An antibody Fv against an Rrf2 family transcriptional regulator

The target is a bacterial Rrf2 family transcriptional regulator, with the sequence: MKLITRNTDYAMRALCYIARQTKESVSAAEMVAALKIPRPFLRKILQILSGEGLLKSTKGQGGGFSLSSPKEKIFLTDLIRIFQSTIQLNECIFKKKICPNRSTCALKKEIDGIEQEVLGRLGRINIASLLKNGKAVSTRDKK

The starting Fv, numbered sequentially along each of its VH and VL chains, is: VH: DVQLQESGPSLVKPSQTLSLTCSVTGDSITNIWWSWIRKFPGNRLEYMGYVDAKGRTGYNPSLKSRISITRDTSKNQYYLDLNSVTTEDTATYYCANDYLDYWGQGTLVTVSA VL: DIVLTQSPATLSVTPGNSVSLSCRASQSVDDLLHWYQQKSHESPRLLIKYANELQSGIPSRFSGSGSGTDFTLSINSVETEDFGMYFCQQSNGRTSTFGGGTKLEIK

Computed backbone of the complex, before any changes:
């Protein structure tokens, strides 16, 4: 079962890193060093995020990236849509042998309920909420 | 050094479409997200909607199918259309970046017969 | 919809005194609460973002506090240029809502 793929994870980490910085823009080289994401992978992710209108790039060689919108308007489900085709809960859990021919399958009802709860929780996660869970993040700003 | 300026009619008749233009200078409208906000005579502010860097939109549910936000990147302008207006749509209309830290001057639009 | 209730509706103050303006949200908005000033015939001006971050170019006599549902804008030693309307705005969601405003006026 894959809720979040590697590309989605890397995109989220890059966006959180950019949102955390106080400077106007963040270079790809800085993010490679800080996040330890392979440079070709990160470059591709940043290009996709820019093409989707989530990042603005600064002109010139060695330029940087900044958010195109407030951090609370960038949702995890947006990244899942961009980097994944679908959330794969049902493909991993739902098997035809469980209740393939019954419309009232009790197990299917329970699984559908769990899926709705997961989708609901995911739909409330944005860059701001991830940074805000940060009493742990705040303690990292202290030596 | 980003500047926004609203333009359009100051008077619109009921049942017609209110159409406004926001002209942006100092930055490309394709770089960030842009929004429309209005202020009613009773000093109540309402966020109307946004257009993102790719031209996608999001609207306040209270405006539902009446609102449309579009843009012309060659003119560096974005637009508000509000359909089927009533006297309750009389307000000062502002364009702004979606960070809401740069605003236009605002334009008063009166809806009356 | 998240409703923001500002109080008081009008606040009279003598210049030099300090004041606090209240904004209460109908449900938690975490720190996604922002404060604006609007003087007559002017556009809104962002003062405080994310509950307590002073916007660049805003005097340090302005400060914000709170989280969740209860938020306060404080003005230390009010100056004559501070009179006008003050609005809170929440951004916890796809679109924003604004409070009804507090009018700060000379006593």
């Amino acid at each position: 079962m894959k809720l979040i793929t590697r590309n989605t994870d890397y995109a989220m980490r890059a966006l959180c890193y950019i949102a955390r910085q106080t400077k106007e823009s963040v270079s790809a080289a800085e993010m490679v060093a800080a996040l330890k994401i392979p440079r070709p992978f990160l470059r591709k992710i940043l290009q996709i995020l820019s093409g989707e209108g989530l990042l603005k790039s600064t002109k010139g060689q060695g330029g940087g990236f900044s958010l195109s919108s407030p951090k609370e308007k960038i949702f995890l489900t947006d990244l899942i849509r961009i980097f994944q085709s679908t959330i794969q809960l049902n493909e991993c859990i739902f098997k035809k042998k469980i209740c393939p021919n019954r419309s009232t399958c009790a197990l299917k009802k329970e699984i559908d309920g769990i899926e709705q709860e997961v989708l609901g929780r995911l739909g409330r996660i944005n860059i701001a909420s991830l940074l805000k869970n940060g009493k742990a993040v705040s303690t990292r700003d202290k030596k | 050094d980003v500047q926004l300026q609203e333009s359009g009619p100051s008077l619109v008749k009921p049942s017609q479409t209110l159409s406004l233009t926001c002209s942006v200078t100092g930055d490309s409208i394709t770089n960030i997200w842009w929004s429309w906000i209005r202020k009613f005579p009773g000093n109540r502010l309402e966020y109307m909607g946004y257009v993102d860097a790719k031209g996608r939109t999001g609207y306040n549910p209270s405006l539902k199918s009446r609102i449309s936000i579009t843009r012309d990147t060659s003119k560096n302008q974005y637009y508000l259309d509000l359909n089927s207006v009533t006297t309750e749509d009389t307000a000062t209309y502002y364009c702004a970046n979606d960070y809401l830290d740069y605003w236009g001057q605002g334009t008063l639009v009166t809806v009356s017969a | 919809d998240i409703v923001l209730t500002q109080s008081p509706a009008t606040l009279s103050v003598t210049p030099g005194n300090s004041v606090s303006l209240s904004c209460r949200a109908s449900q938690s908005v975490d720190d996604l609460l922002h404060w604006y000033q609007q003087k007559s015939h002017e556009s809104p001006r962002l003062l405080i973002k994310y509950a307590n971050e002073l916007q660049s170019g805003i005097p340090s006599r302005f400060s914000g506090s709170g989280s969740g549902t209860d938020f306060t804008l404080s003005i230390n030693s009010v100056e004559t240029e501070d009179f006008g309307m003050y609005f809170c705005q929440q951004s916890n969601g796809r679109t924003s809502t604004f409070g009804g405003g507090t009018k700060l006026e000379i006593k």

All structures here are modelled, and every effect on binding is a prediction drawn from them, not a measurement.

The first step is VH D52Q, in CDR-H2, where the aspartate makes no steady contact with the target. The variant is predicted to outperform the starting design and becomes the incumbent. The glutamine only grazes target D78, but its surroundings shift. VH W33 now packs against target L54, and VH D98 hydrogen-bonds to target S69 and rests on P70, while VH N31 and I32 loosen their contacts. Removing a negative charge near the acidic D78 probably lets the loop settle more comfortably.

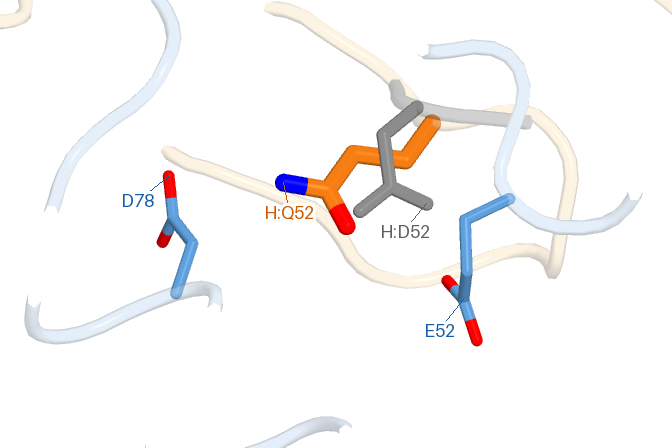
VH D52Q near target E52 and D78, with the old binder laid onto the new pose, the old side chain gray, the new one orange and target residues blue. Here and below, any dashes link polar atoms that lie close in one sampled model; some don't hold up in repeat predictions, and the text doesn't count them.

The next step pairs VH N31R in CDR-H1 with VH G58Y in CDR-H2. The asparagine brushes target G53 and S68, and the glycine has no lasting contact. With the incumbent as the baseline, the pair raises predicted affinity, and both swaps are kept. VH R31 remains peripheral, but VH Y58 hydrogen-bonds to target D78, as VH Q52 now does too. VH R56 trades its salt bridge with target E52 for packing against R81. Supplying donors to the D78 carboxylate is a plausible source of the gain, though the two swaps cannot be credited separately.

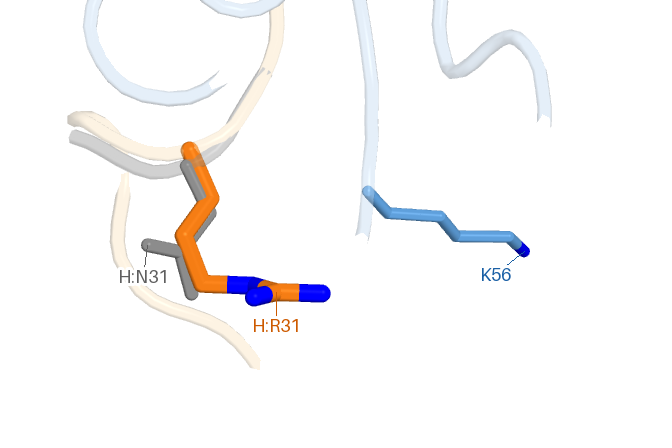
VH N31R beside target K56.

VH R31P then comes with VH Y99L, in CDR-H3. The arginine lightly touches target G53, K56 and S68, while the tyrosine lies along the target's S68–P70 loop and hydrogen-bonds to the S69 backbone. Predicted binding goes down sharply, and the incumbent stays. The proline makes no steady contact, and the leucine reaches only target P70. Contacts of VH W33 and A53 with target E52 also vanish, as does a salt bridge from VL D30 to target K132. Leucine lacks both the broad ring and the donor, and proline may constrain CDR-H1, so either could be responsible.

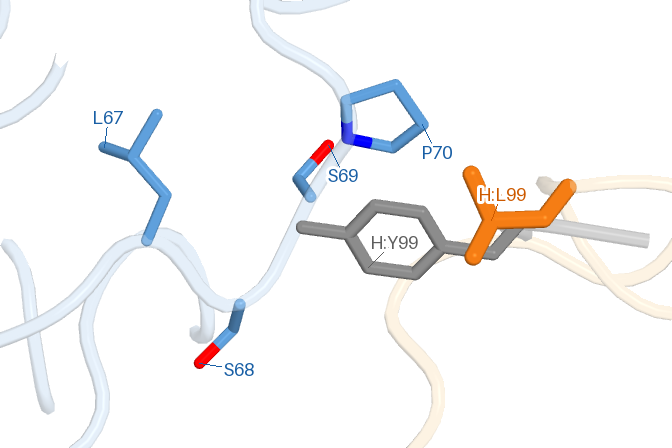
VH Y99L against target L67, S68, S69 and P70.

VL G93D changes a CDR-L3 glycine that just reaches target K73 and F75. This variant's computed binding is far weaker than the incumbent's, and it is dropped. The model cannot place it with confidence, so its contacts are unknown. An aspartate might seem a natural partner for target K73, but the loop may need glycine's small size or backbone freedom.

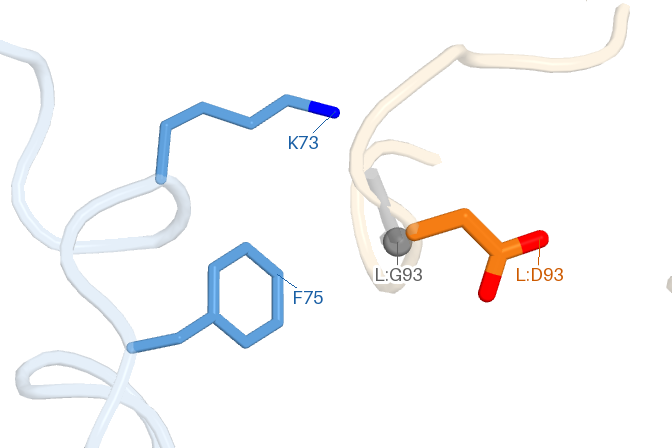
VL G93D near target K73 and F75.

Back in CDR-H2, VH R56Q replaces an arginine that leans on target R81, bringing like charges close together. The prediction is an improvement, and the variant takes over as incumbent. Glutamine still packs against R81. It probably helps by preserving that contact while removing the repulsion.

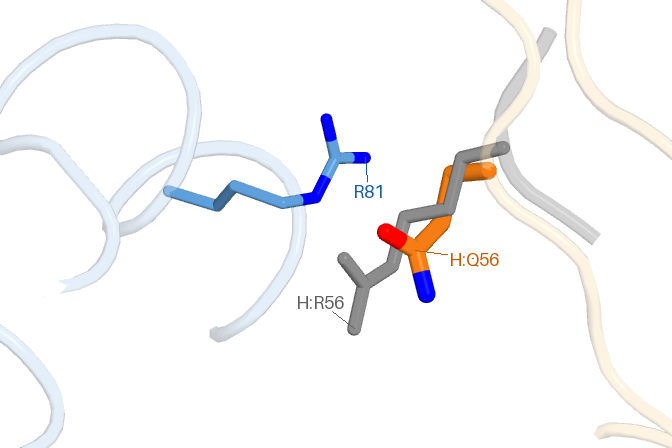
VH R56Q beside target R81.

VH Y99W exchanges the tyrosine that covers target S68, S69 and P70 and bonds to the S69 backbone. In the model, the variant behaves as a binder equivalent to the incumbent, and it is not adopted. Tryptophan covers the same stretch and hydrogen-bonds to the backbone of S68 instead. Either aromatic ring, each carrying a donor, appears able to do this job.

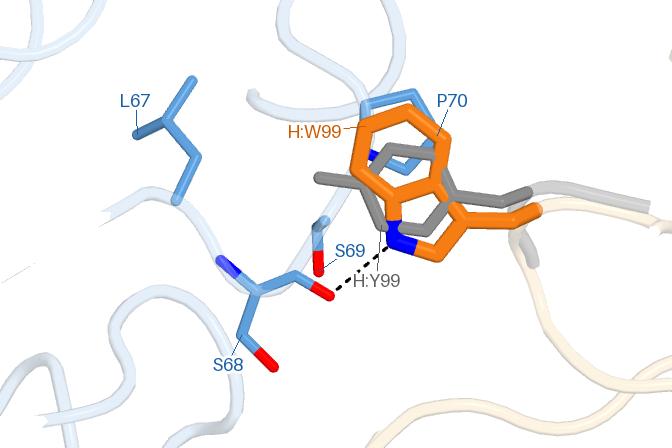
VH Y99W against target L67, S68, S69 and P70.

The following step combines VL L32F in CDR-L1 with VL Y50F in CDR-L2. The leucine packs against target E72, and the tyrosine rests on K71 and E72 and hydrogen-bonds to the latter. The variant is predicted to underperform the incumbent badly and is set aside. No reliable pose emerges. Phenylalanine at VL 50 lacks the hydroxyl that suits the glutamate, and at VL 32 it may crowd the site, but the effects cannot be separated.

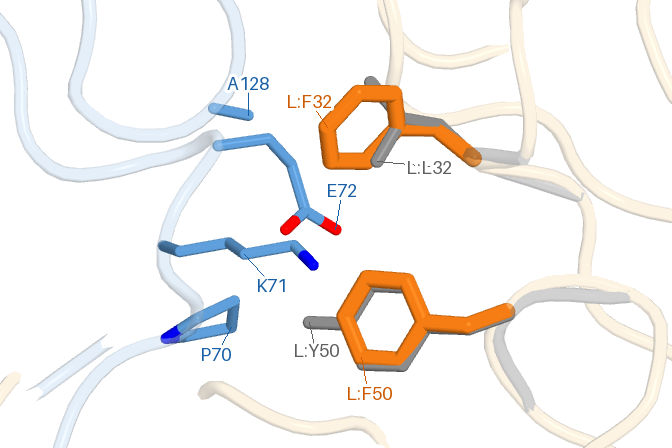
VL L32F and Y50F near target P70, K71, E72 and A128, with the variant laid onto the earlier design's pose.

VH I32Q, in CDR-H1, is next tried together with VH Y99W. The isoleucine only skims target S68, and the tyrosine lies along the S68–P70 loop as before. Against the incumbent, the pair raises expected affinity, and both swaps carry forward. VH W99 again covers the loop and bonds to the S68 backbone, while VH Q32 touches S68 only faintly. Since Y99W alone was neutral on this same incumbent, the gain seems to depend on I32Q, by itself or in concert with the tryptophan. The contacts do not show why.

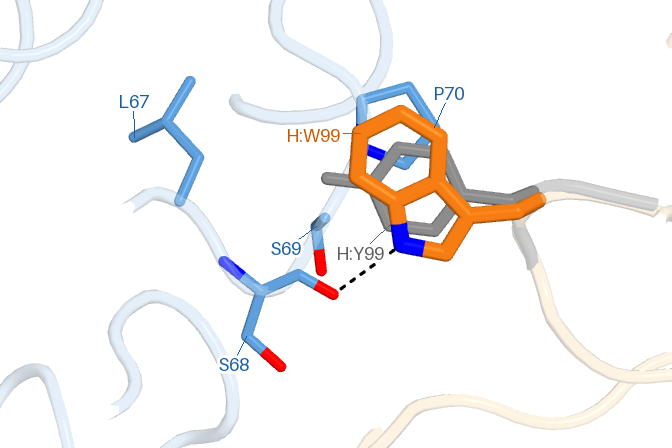
VH Y99W, one of this step's two swaps, against target L67, S68, S69 and P70.

VL S91R alters a CDR-L3 serine that sits against target E72 and hydrogen-bonds to it. Predicted binding stays about where it was, so the serine remains. The arginine forms a salt bridge with E72 and spreads across target P70 and K73, and VL H34 gains a hydrogen bond to E72. However, VH W33 leaves target K73, VH Y58 loses its bond to D78, and VH W99 loses its bond to S68. The gains on the VL side are apparently offset on the VH side.

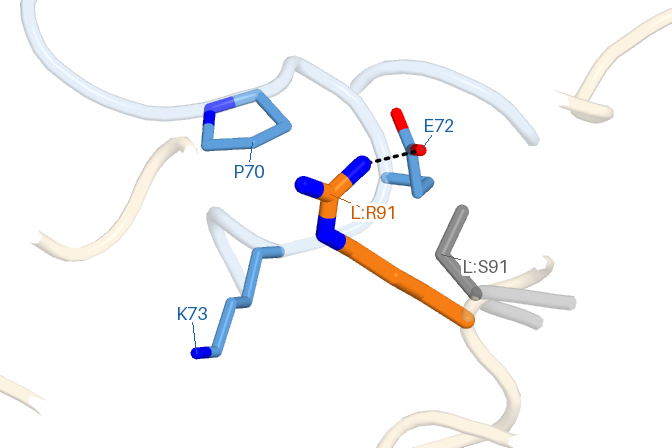
VL S91R among target P70, E72 and K73.

In the next step, VH Q52D accompanies VH W99S. The glutamine by now hydrogen-bonds to both target D78 and R81, and the tryptophan covers the S68–P70 loop. Modelled binding is much weaker than the incumbent's, and neither swap is kept. The aspartate forms a salt bridge with R81 but sits close to the like charge of D78. The serine touches only P70, and VH W33 slips off target S69. Both the restored repulsion and the missing ring may contribute, in keeping with the earlier swaps at these positions.

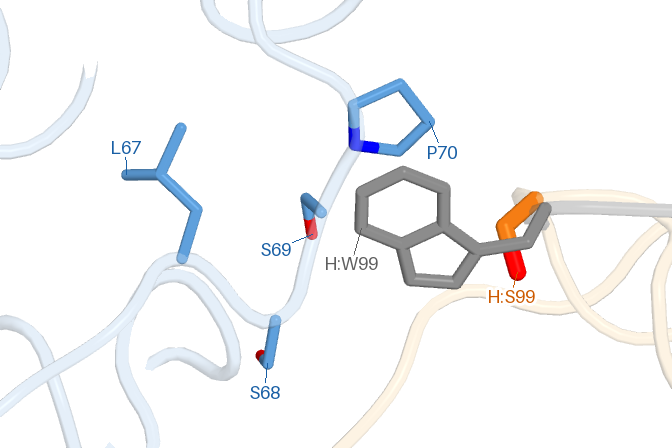
VH W99S beside target L67, S68, S69 and P70.

VH A53Y enlarges a CDR-H2 alanine that packs against target E52. The prediction is a large regression, and the alanine stays. The tyrosine makes only glancing contact with target G51 and E52. VH K54 gains a salt bridge to E52 and VL R94 a backbone hydrogen bond to target K73, so the contacts alone do not account for the fall. The ring may simply be too large to sit where the methyl group did.

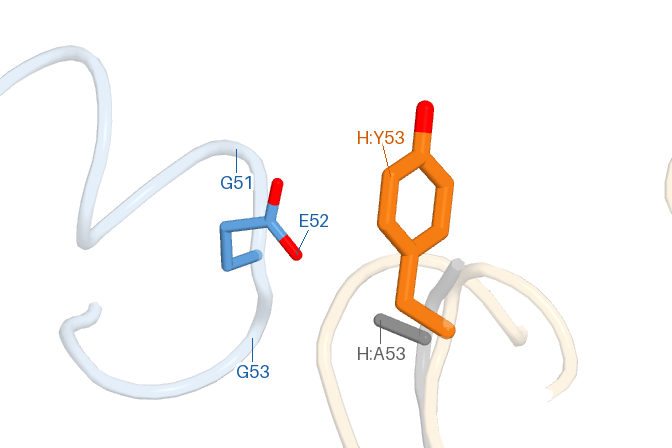
VH A53Y near target G51, E52 and G53.

VH W33Y in CDR-H1 is then paired with VL R94K in CDR-L3. The tryptophan packs against target L54, S69 and K73 and hydrogen-bonds to the E52 backbone. The arginine lies on target F75, hydrogen-bonds to T77 and forms a salt bridge with D78. The variant is computed to be a severely compromised binder and is discarded. Tyrosine keeps only the packing with L54 and S69, and lysine only that with F75. Both swaps look conservative, yet tyrosine has a different reach from the indole, and lysine lacks arginine's spread of donors. Either loss could explain the result.

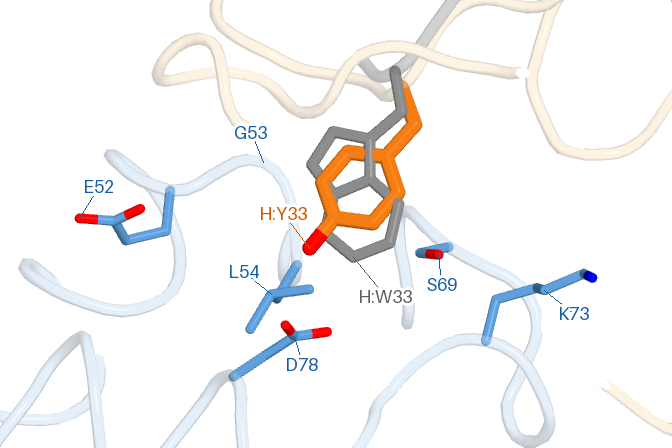
VH W33Y among target E52, G53, L54, S69, K73 and D78.

VL S91Y and VL R94Q both fall in CDR-L3, where the serine bonds to target E72 and the arginine engages F75, T77 and D78. This variant is expected to perform far below the incumbent, which stands. Its pose is too uncertain to give contacts. Glutamine cannot form the salt bridge with D78, and a rigid ring at VL 91 may fit less easily than the flexible arginine tolerated there earlier. Neither explanation is tested alone.

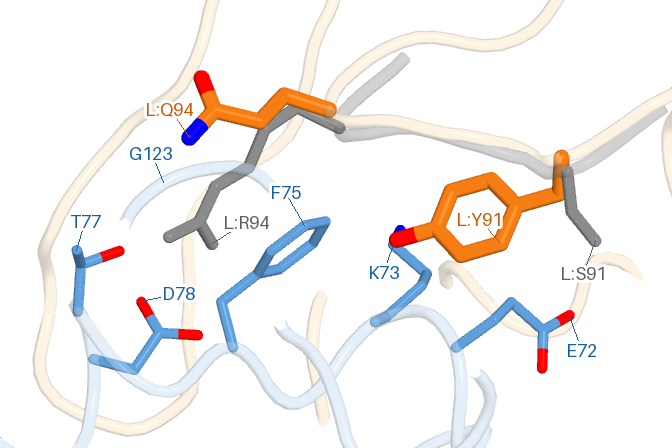
VL S91Y and R94Q near target E72, K73, F75, T77, D78 and G123, with the variant laid onto the earlier design's pose.

Another step joins VH Y50W and VH Y58Q in CDR-H2. The first tyrosine packs against target K73, and the second hydrogen-bonds to D78. The pair lowers predicted affinity steeply and is not retained. VH W50 scarcely reaches K73, VH Q58 has no steady contact, and VH Q52 loses its bonds to target D78 and R81. VH W33 shifts its bond from the target's E52 backbone to G53, and VH R31 gains one to the backbone of target S57. Disruption of the network around D78 is a likely cause, though either swap could set it off.

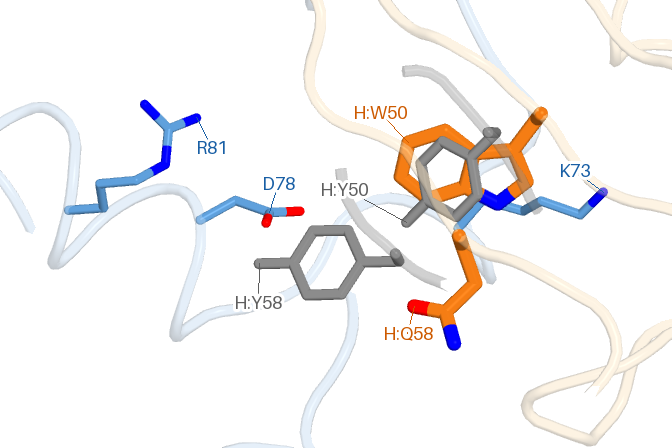
VH Y50W and Y58Q near target K73, D78 and R81.

The best design is therefore the incumbent carrying VH N31R, I32Q, D52Q, R56Q, G58Y and Y99W, with VL unchanged. It is predicted to bind far better than the start, and its interface is modelled with confidence.

Its sequence is: VH: DVQLQESGPSLVKPSQTLSLTCSVTGDSITRQWWSWIRKFPGNRLEYMGYVQAKGQTYYNPSLKSRISITRDTSKNQYYLDLNSVTTEDTATYYCANDWLDYWGQGTLVTVSA VL: DIVLTQSPATLSVTPGNSVSLSCRASQSVDDLLHWYQQKSHESPRLLIKYANELQSGIPSRFSGSGSGTDFTLSINSVETEDFGMYFCQQSNGRTSTFGGGTKLEIK

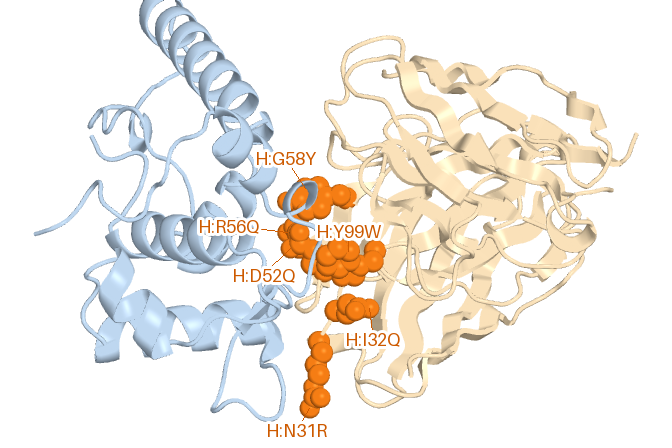
The final complex, with the target pale blue, the binder pale orange and the side chains that differ from the start as orange spheres.

For this target, the predictions favor neutral hydrogen-bonding side chains facing its adjacent, oppositely charged D78 and R81. Glutamine at VH 52 bridges the two, tyrosine at VH 58 bonds to D78, and glutamine at VH 56 rests on R81, while arginine at VL 94 supplies a salt bridge to D78. The target's S68–P70 loop is best met by an aromatic donor at VH 99, either tyrosine or tryptophan, with VH D98 alongside and tryptophan at VH 33 spanning target L54, S69 and K73. VH Y47 and Y50 also meet target K73. Target E72 takes hydrogen bonds from VL Y50 and S91 and packing from VL L32, and VL D30 pairs with target K132. Glutamine at VH 32 is favored alongside VH W99, for reasons that remain unclear.

The predictions argue against a negative charge at VH 52, a positive one at VH 56, tyrosine in place of the small VH A53, and aspartate in place of VL G93. With less certainty, because those swaps came in pairs, they also discourage a smaller, nonaromatic side chain at VH 99 and replacements for VH W33, VH Y58, VL Y50 or VL R94. A new salt bridge is not in itself a sign of better predicted binding, since it can come at the cost of contacts elsewhere.